# Nanobody design against a UvrD-like helicase C-terminal domain

The target is a UvrD-like helicase C-terminal domain-containing protein from Bacillales, and the sequence used may be just one domain of it.

Target sequence: MLNRLGIICKTETQADQLYDELKQSVTLTKLSKSSETFDVGITITTVQLAKGLEFDEVIIPYANAQVYKSEFDKSLLYIATTRAMHRLTILHEKANLSPLITDRSEEEHP

Starting nanobody: QVQLVESGGGLVQAGGSLRLSCAASGSISSFLLIGWYRQAPGKQRELVAAILGGSNIDYADSVKGRFTLSRDNAKNTVYLQMNSLKPEDTAVYYCNVRSQGLYWGQGTQVTVSS

Co-folded model of the target and the binder:
Amino acid sequence: MLNRLGIICKTETQADQLYDELKQSVTLTKLSKSSETFDVGITITTVQLAKGLEFDEVIIPYANAQVYKSEFDKSLLYIATTRAMHRLTILHEKANLSPLITDRSEEEHP
Amino acid sequence: QVQLVESGGGLVQAGGSLRLSCAASGSISSFLLIGWYRQAPGKQRELVAAILGGSNIDYADSVKGRFTLSRDNAKNTVYLQMNSLKPEDTAVYYCNVRSQGLYWGQGTQVTVSS
């Protein structure tokens, strides 16, 4: 039985839009500033609201170059990816993966 | 843009089996969600089975144990194996894909006779 799946977006606007699109298709909860979700199920939220929370699985949608591009975005990706305890899935357009994800790999070969 | 090609519907006797296919095409590298919904006459569209991300599969309680959702990653195709079919499974079955946008197929009719 799955425990917690977190869909972590960069911005509140992305999270709101994705929630509205998905709620017609699946049962999910959108995390707000005044709420905290640790129940079994699917939670959609932002990087900022996910800080300090842990999920069994995390999905990071919209991991395209035009979404995650600044040095600040690198810290957001670090926060979002470290929320996953067991499985991490990064969704992006083919040939358009954010270089901030690729650049992390290059630091292993000085 | 994503194009969806559905197939496998038809008429079957109660207790029989059908296998639905939905091939997603176009310029996509990954899916957030892919699965099947159905709508019976006079009822609202309801979830049948869906895959979110890599391995999270959600089934409606009414189909658990009888239907199996699977995926061919090389073809971006999902299959719905429907066993032990009942008249109440009669509906139009819709493929649903979320990638960069949300896409619905045109539907395929499944009719289960008693």

Both chains are numbered sequentially, so nanobody positions do not follow an antibody numbering scheme. All structures and binding outcomes here come from computation, and none has been measured.

The site combines a target helix (L18, E21, L22), neighboring strands (L5, I42, E57, I59, R87, T89, L91) and loops (S25, V26, Y62, E93). In the starting model, binder L32 rests against target L18, L22, I59 and L91. Binder L52 meets target I42, N56 meets target L5, and Q100 meets target E93. Binder Y37 hydrogen bonds to the backbone of target S25, while binder R98 forms a salt bridge with target E21 and a hydrogen bond with target Y62.

Each candidate swaps binder residues in the baseline, the best design up to that point, and is compared with it.

## 1. S30M/L52N/N56Y/R98N

S30M/L52N/N56Y/R98N is disfavored by the calculation and is dropped. The model cannot place this binder reliably. The swaps remove the CDR3 arginine that pairs with target E21 and put a polar amide where CDR2 meets target I42. Either could be costly, but neither can be separated from the changes at 30 and 56.

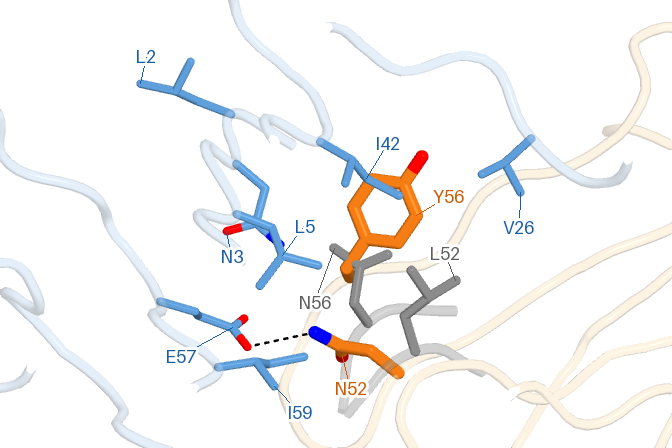
Binder swaps N56Y and L52N near target L5, I42 and E57, with old side chains gray, new ones orange and target residues blue. Each close-up shows one of several predicted models, with close polar atoms joined by dashes; a bond that most other predictions lack is treated as absent in the text.

## 2. L32V/G54F/S55W/L102K

L32V/G54F/S55W/L102K is predicted to be deleterious, and no dependable pose emerges. Valine shortens the CDR1 side chain that reaches target L18, L22, I59 and L91, while large rings replace small CDR2 residues at the edge of target E57, R87 and T89. Lost filling and crowding are both possible causes. The baseline stays.

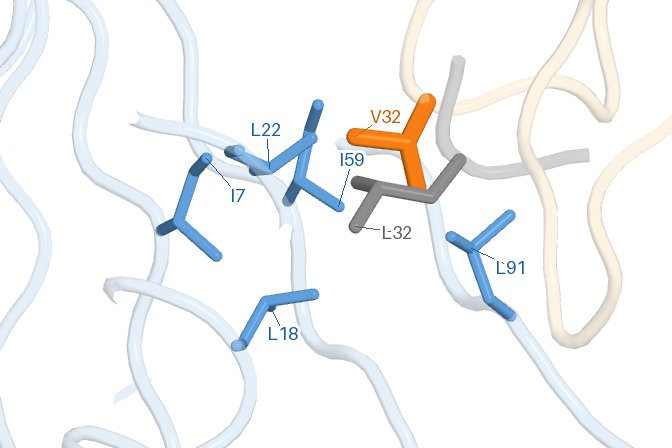
Binder L32V with target I7, L18, L22, I59 and L91.

## 3. F31W/L32F/L33W/L52D

F31W/L32F/L33W/L52D is inferior by the score and is set aside. Its placement is uncertain, so new contacts cannot be read. Consecutive CDR1 residues all grow, and a carboxylate replaces the leucine against target I42. Burying charge on a nonpolar surface is generally expensive, though that swap is not tested alone.

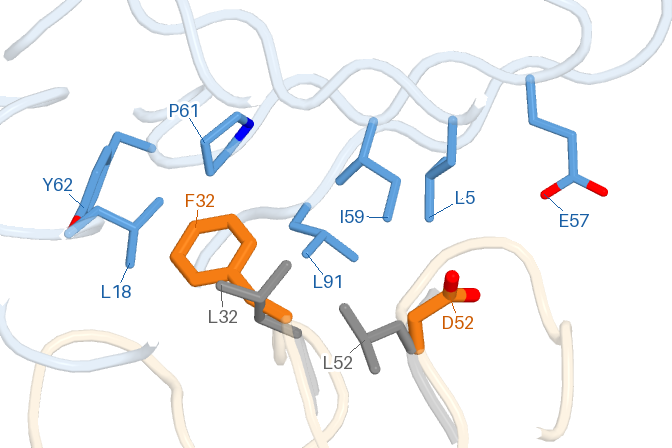
Binder L32F and L52D, laid onto the earlier design's pose, with target L5, L18, I59 and L91.

## 4. S30D/L32F/L52V

S30D/L32F/L52V is predicted to be neutral, leaving the baseline unchanged. Binder F32 keeps target L22, I59 and L91 but loses L18. Binder V52 holds target I42 and adds V26, D30 only grazes target L91, and binder D58 gains a hydrogen bond to target T27. Phenylalanine can evidently fit at 32, so it is unlikely to explain candidate 3 by itself.

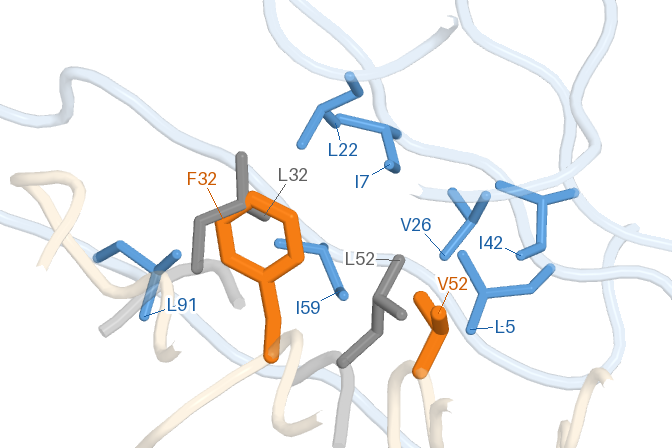
Binder L32F and L52V among target L22, V26, I42, I59 and L91.

## 5. L102E

L102E is neither favored nor disfavored by the calculation and is not kept. This CDR3 position makes no lasting target contact as leucine or glutamate, which probably explains why the charge matters little. Binder Q100 picks up target Y62 without changing the outcome.

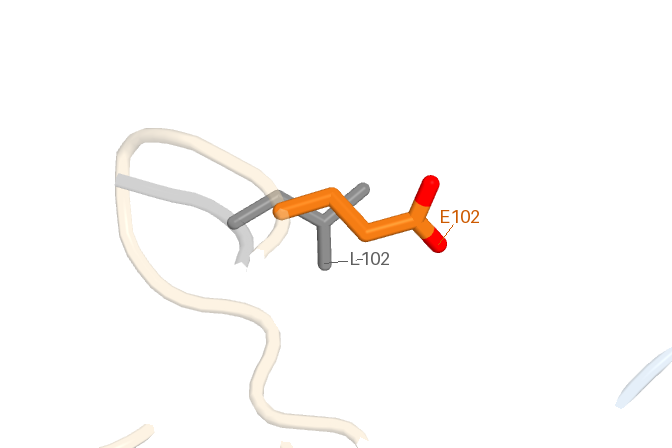
Binder L102E, with the old binder laid onto the new pose and no target residue close enough to draw.

## 6. L32R

The calculation disfavors L32R, and leucine stays. This swap alone is enough to leave the binder without a reliable pose. Target L18, L22, I59 and L91 form a hydrocarbon pocket around the leucine, and the likely problem is that they cannot compensate a buried guanidinium group.

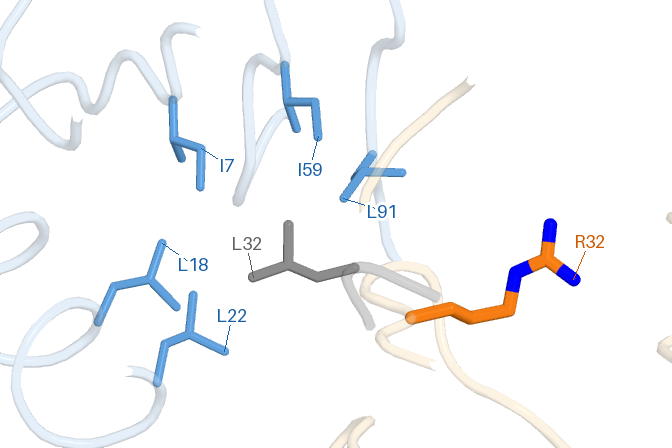
Binder L32R with target I7, L18, L22, I59 and L91.

## 7. S30N/S55V/I57L/Q100L

S30N/S55V/I57L/Q100L is level with the baseline by the score and is not adopted. Binder N30 now meets target T89, V55 meets target N3, and L57 stays off the interface. Binder L100 keeps target E93 and spreads onto Y62, L91 and H92. The wider contact brings no net predicted gain.

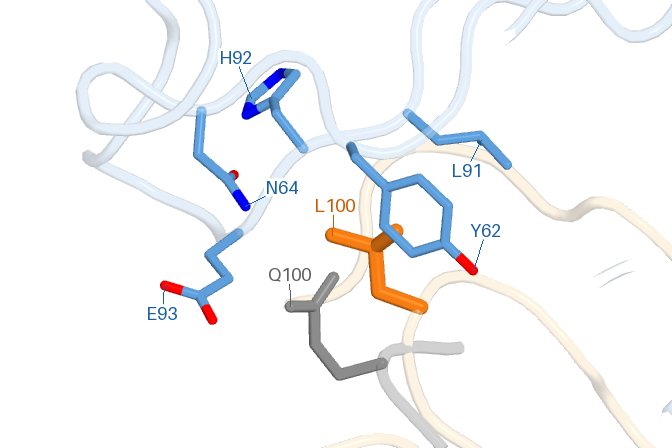
Binder Q100L beside target Y62, L91, H92 and E93.

## 8. S30D/L32K/L33M/S55N

S30D/L32K/L33M/S55N is predicted to be deleterious and is discarded. The model settles on no trustworthy pose. Lysine brings charge to the nonpolar pocket of binder L32, making it the leading suspect after L32R. The other swaps affect residues that only skim the target, but they may contribute.

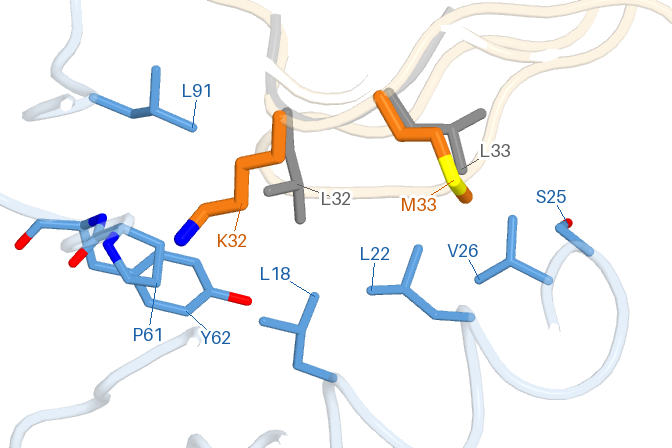
Binder L32K and L33M, laid onto the earlier design's pose, with target L18, L22, V26 and L91.

## 9. L102I

For L102I the prediction is neutral, and the baseline stands. Isoleucine, like leucine and glutamate, makes no persistent contact here, so binder position 102 appears to lie outside the working interface.

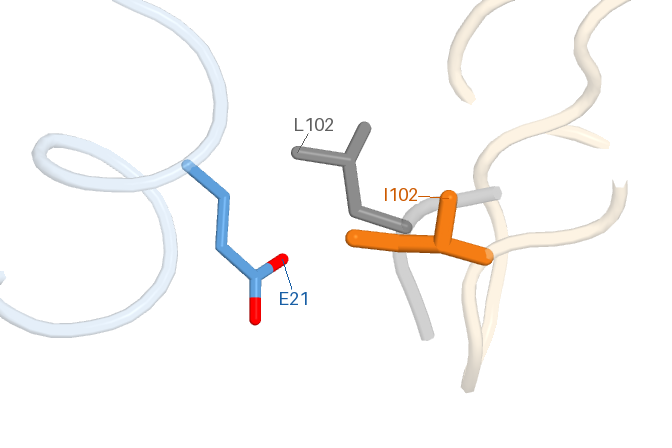
Binder L102I with target E21.

## 10. N56F

N56F is strongly favored by the calculation and becomes the baseline. The CDR2 asparagine packs only against target L5, whereas phenylalanine covers N3, L5, G41 and I42, and its backbone hydrogen bonds to target E57. The ring probably buries nonpolar surface that the small amide leaves open. Tyrosine at this position in candidate 1 comes with other swaps, so that result says little against aromatics.

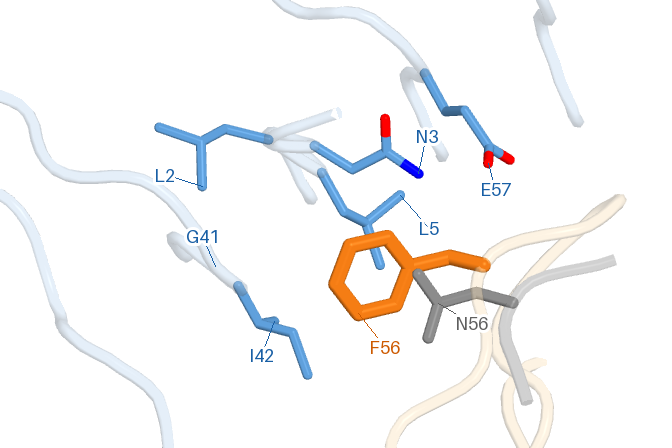
Binder N56F against target N3, L5, G41, I42 and E57.

## 11. F31M/G54L/S55P

F31M/G54L/S55P is far inferior by the score and is dropped. In the baseline, the backbone of binder G54 hydrogen bonds to target T89, and binder S55 bonds to target E57 and lies against R87. The candidate has no reliable pose. Proline removes the hydroxyl and backbone NH and restricts the loop, which may disrupt this arrangement, although the other swaps could share responsibility.

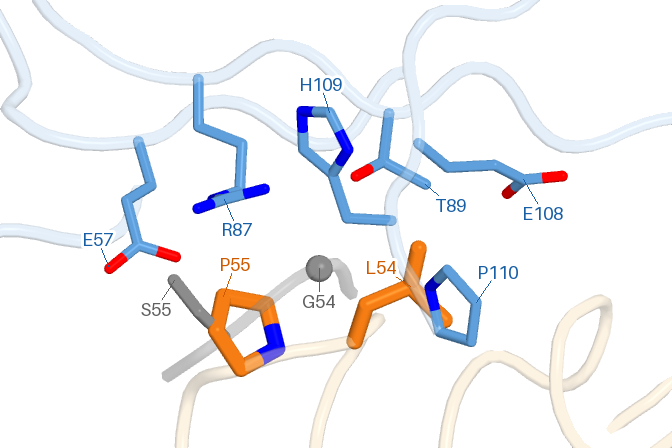
Binder S55P and G54L near target E57, R87 and T89.

## 12. A50Y/L52M/S55D/Q100H

The calculation disfavors A50Y/L52M/S55D/Q100H, so it is not kept. Binder Y50 and M52 both gain packing with target V26, D55 forms a salt bridge with target R87, and H100 stays on target E93. However, binder R98 loses its hydrogen bond to target Y62, and D55 places an acid near target E57, now bonded through the binder backbone. These costs may outweigh the gains, but the contacts do not settle it.

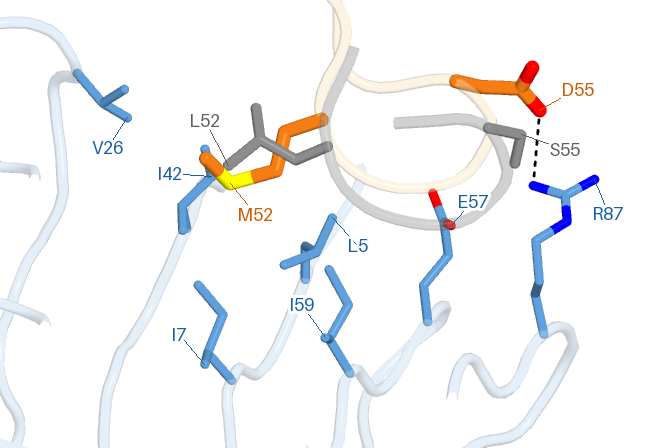
Binder L52M and S55D with target L5, V26, I42, E57 and R87.

## 13. S30N/G54A/D58N/Q100E

S30N/G54A/D58N/Q100E is predicted to be beneficial and is carried forward. The pose shifts. Binder A54 trades its backbone bond to target T89 for one to E57 and leans on R87. Binder N58 bonds to the backbone of target S25 and meets V26, E100 adds target H92, and N30 remains marginal.

Elsewhere, binder L32 exchanges target L91 for I7, L47 reaches target S25, and the Y37 bond moves from that serine's backbone to its side chain. The gain may reflect better overall seating, and no single swap can be credited.

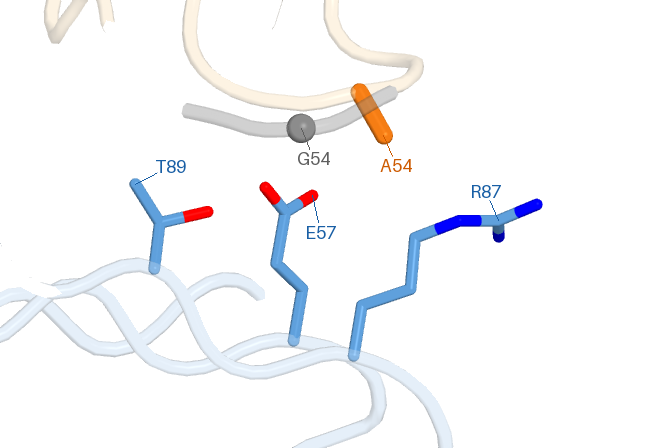
Binder G54A beside target E57, R87 and T89.

## 14. L52M/A54M/S55H

L52M/A54M/S55H comes out neutral in the prediction and is not adopted. Binder M52 extends beyond target V26 and I42 to L5, I7 and L22. Binder M54 keeps the backbone bond to target E57 and packs against E57 and R87, while H55 scarcely engages the target. Longer, flexible side chains seem to fit without adding net benefit.

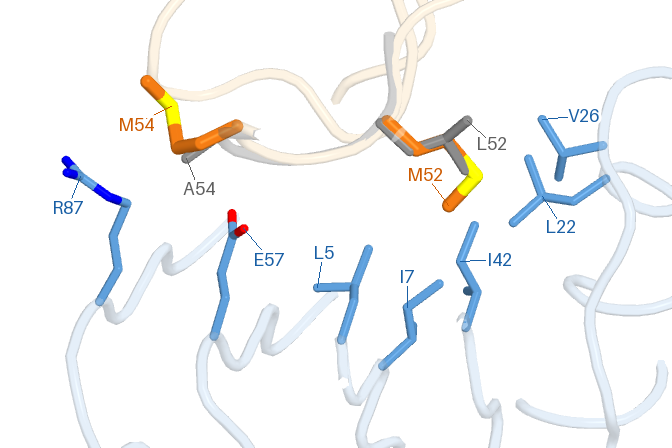
Binder L52M and A54M with target L5, V26, I42, E57 and R87.

## 15. A54R

A54R is predicted to be strongly deleterious, so alanine remains. Arginine keeps the backbone bond to target E57 and packs against E57 and R87, much as methionine does. It also brings positive charge close to target R87. Since methionine is tolerated in candidate 14, repulsion is a likelier cause than length.

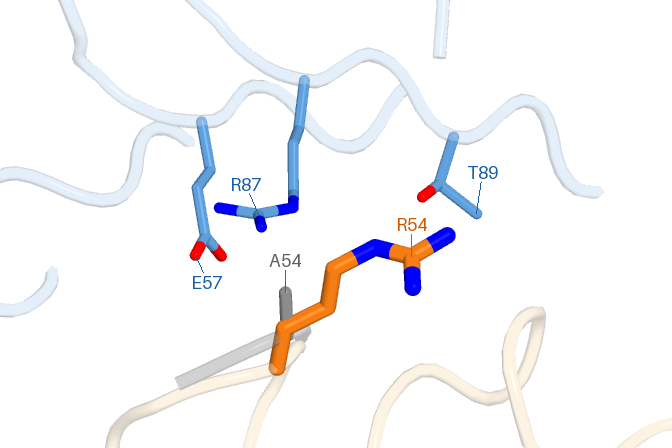
Binder A54R with target E57, R87 and T89.

## 16. F31N/A54W/S99R

F31N/A54W/S99R is superior by the score and becomes the baseline. Binder W54 retains the backbone bond to target E57 and the packing on R87, and adds a hydrogen bond to target T89. Binder N31 and R99 only brush the surface. Binder N30 gains a bond to the backbone of target I90 and S55 bonds to target E57, while N58 loses its bond to target S25. An uncharged indole that can both pack and donate a hydrogen bond plausibly suits this spot, but its effect is not isolated.

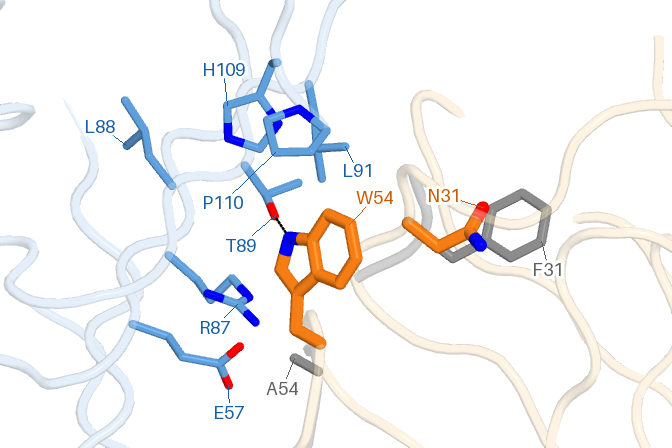
Binder A54W and F31N with target E57, R87, T89 and L91.

## 17. S55Y

The calculation has no preference for S55Y, and serine is retained. Tyrosine keeps the backbone bond to target E57 but gives up the side-chain bond, instead packing against target L2 and R87 and bonding to R87. Binder E100 gains contact with target H92, while Y37 loses its bond to target S25. The gains and losses appear to cancel.

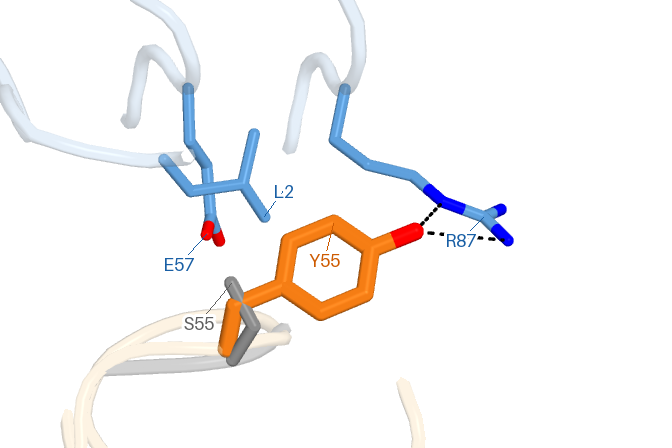
Binder S55Y with target L2, E57 and R87.

## 18. E100T

E100T is disfavored by the calculation and is not kept. Glutamate lies against target E93, whereas the shorter, branched threonine contacts L91 and H92 instead. Lost reach may matter, but the contacts explain this only partly, since adjacent glutamates offer no charge complementarity.

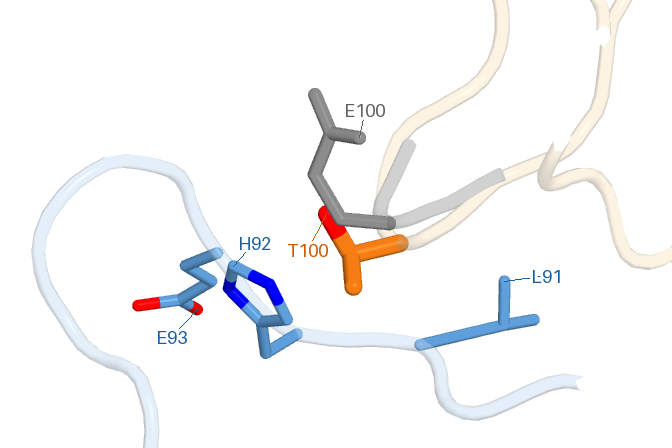
Binder E100T beside target L91, H92 and E93.

## The resulting design

The best design overall is candidate 16, which carries S30N/F31N/G54W/N56F/D58N/S99R/Q100E. It is far superior to the starting nanobody by the score, and its interface is modelled with confidence.

Final sequence: QVQLVESGGGLVQAGGSLRLSCAASGSISNNLLIGWYRQAPGKQRELVAAILGWSFINYADSVKGRFTLSRDNAKNTVYLQMNSLKPEDTAVYYCNVRREGLYWGQGTQVTVSS

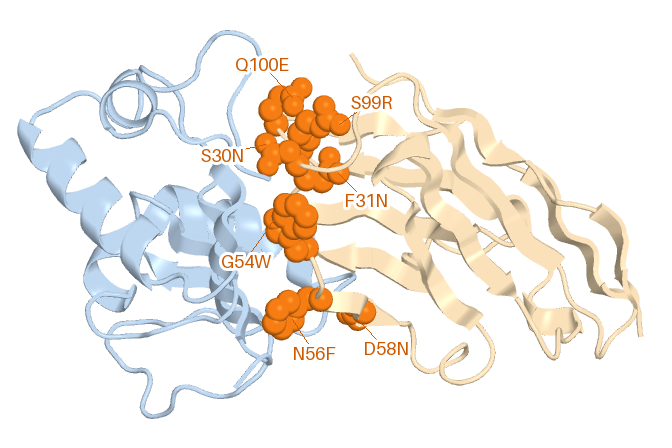
The final complex, with the target pale blue, the binder pale orange and side chains that differ from the start as orange spheres.

## What this target wants from a binder

The predictions favor a nonpolar core built from CDR1 and CDR2. Binder L32 fills the pocket of target I7, L18, L22 and I59, and L52 covers target V26 and I42. Binder F56 ends up along target N3, R4, L5 and E57, and is the only swap that gives a large predicted gain by itself. Phenylalanine at 32 and valine or methionine at 52 appear tolerated, without a clear advantage.

Around this core, the predictions favor hydrogen bonds from the binder backbone at 54 and 55 to target E57, with an uncharged side chain at 54, here tryptophan bonding to target T89. Serine and tyrosine both serve at 55. Binder N30 bonds to the backbone of target I90, Y37 bonds to target S25, and R98 pairs with target E21, though none is tested alone. Glutamate is preferred to threonine at 100, while 102 offers little.

The clearest things to avoid, by these predictions, are positive charge in the pocket at 32 and beside target R87 at 54. Polar residues at 52 and proline at 55 are suspect too, but appear only alongside other swaps. Extra contact alone is a poor guide, since several candidates touch more of the target with no improvement in predicted binding.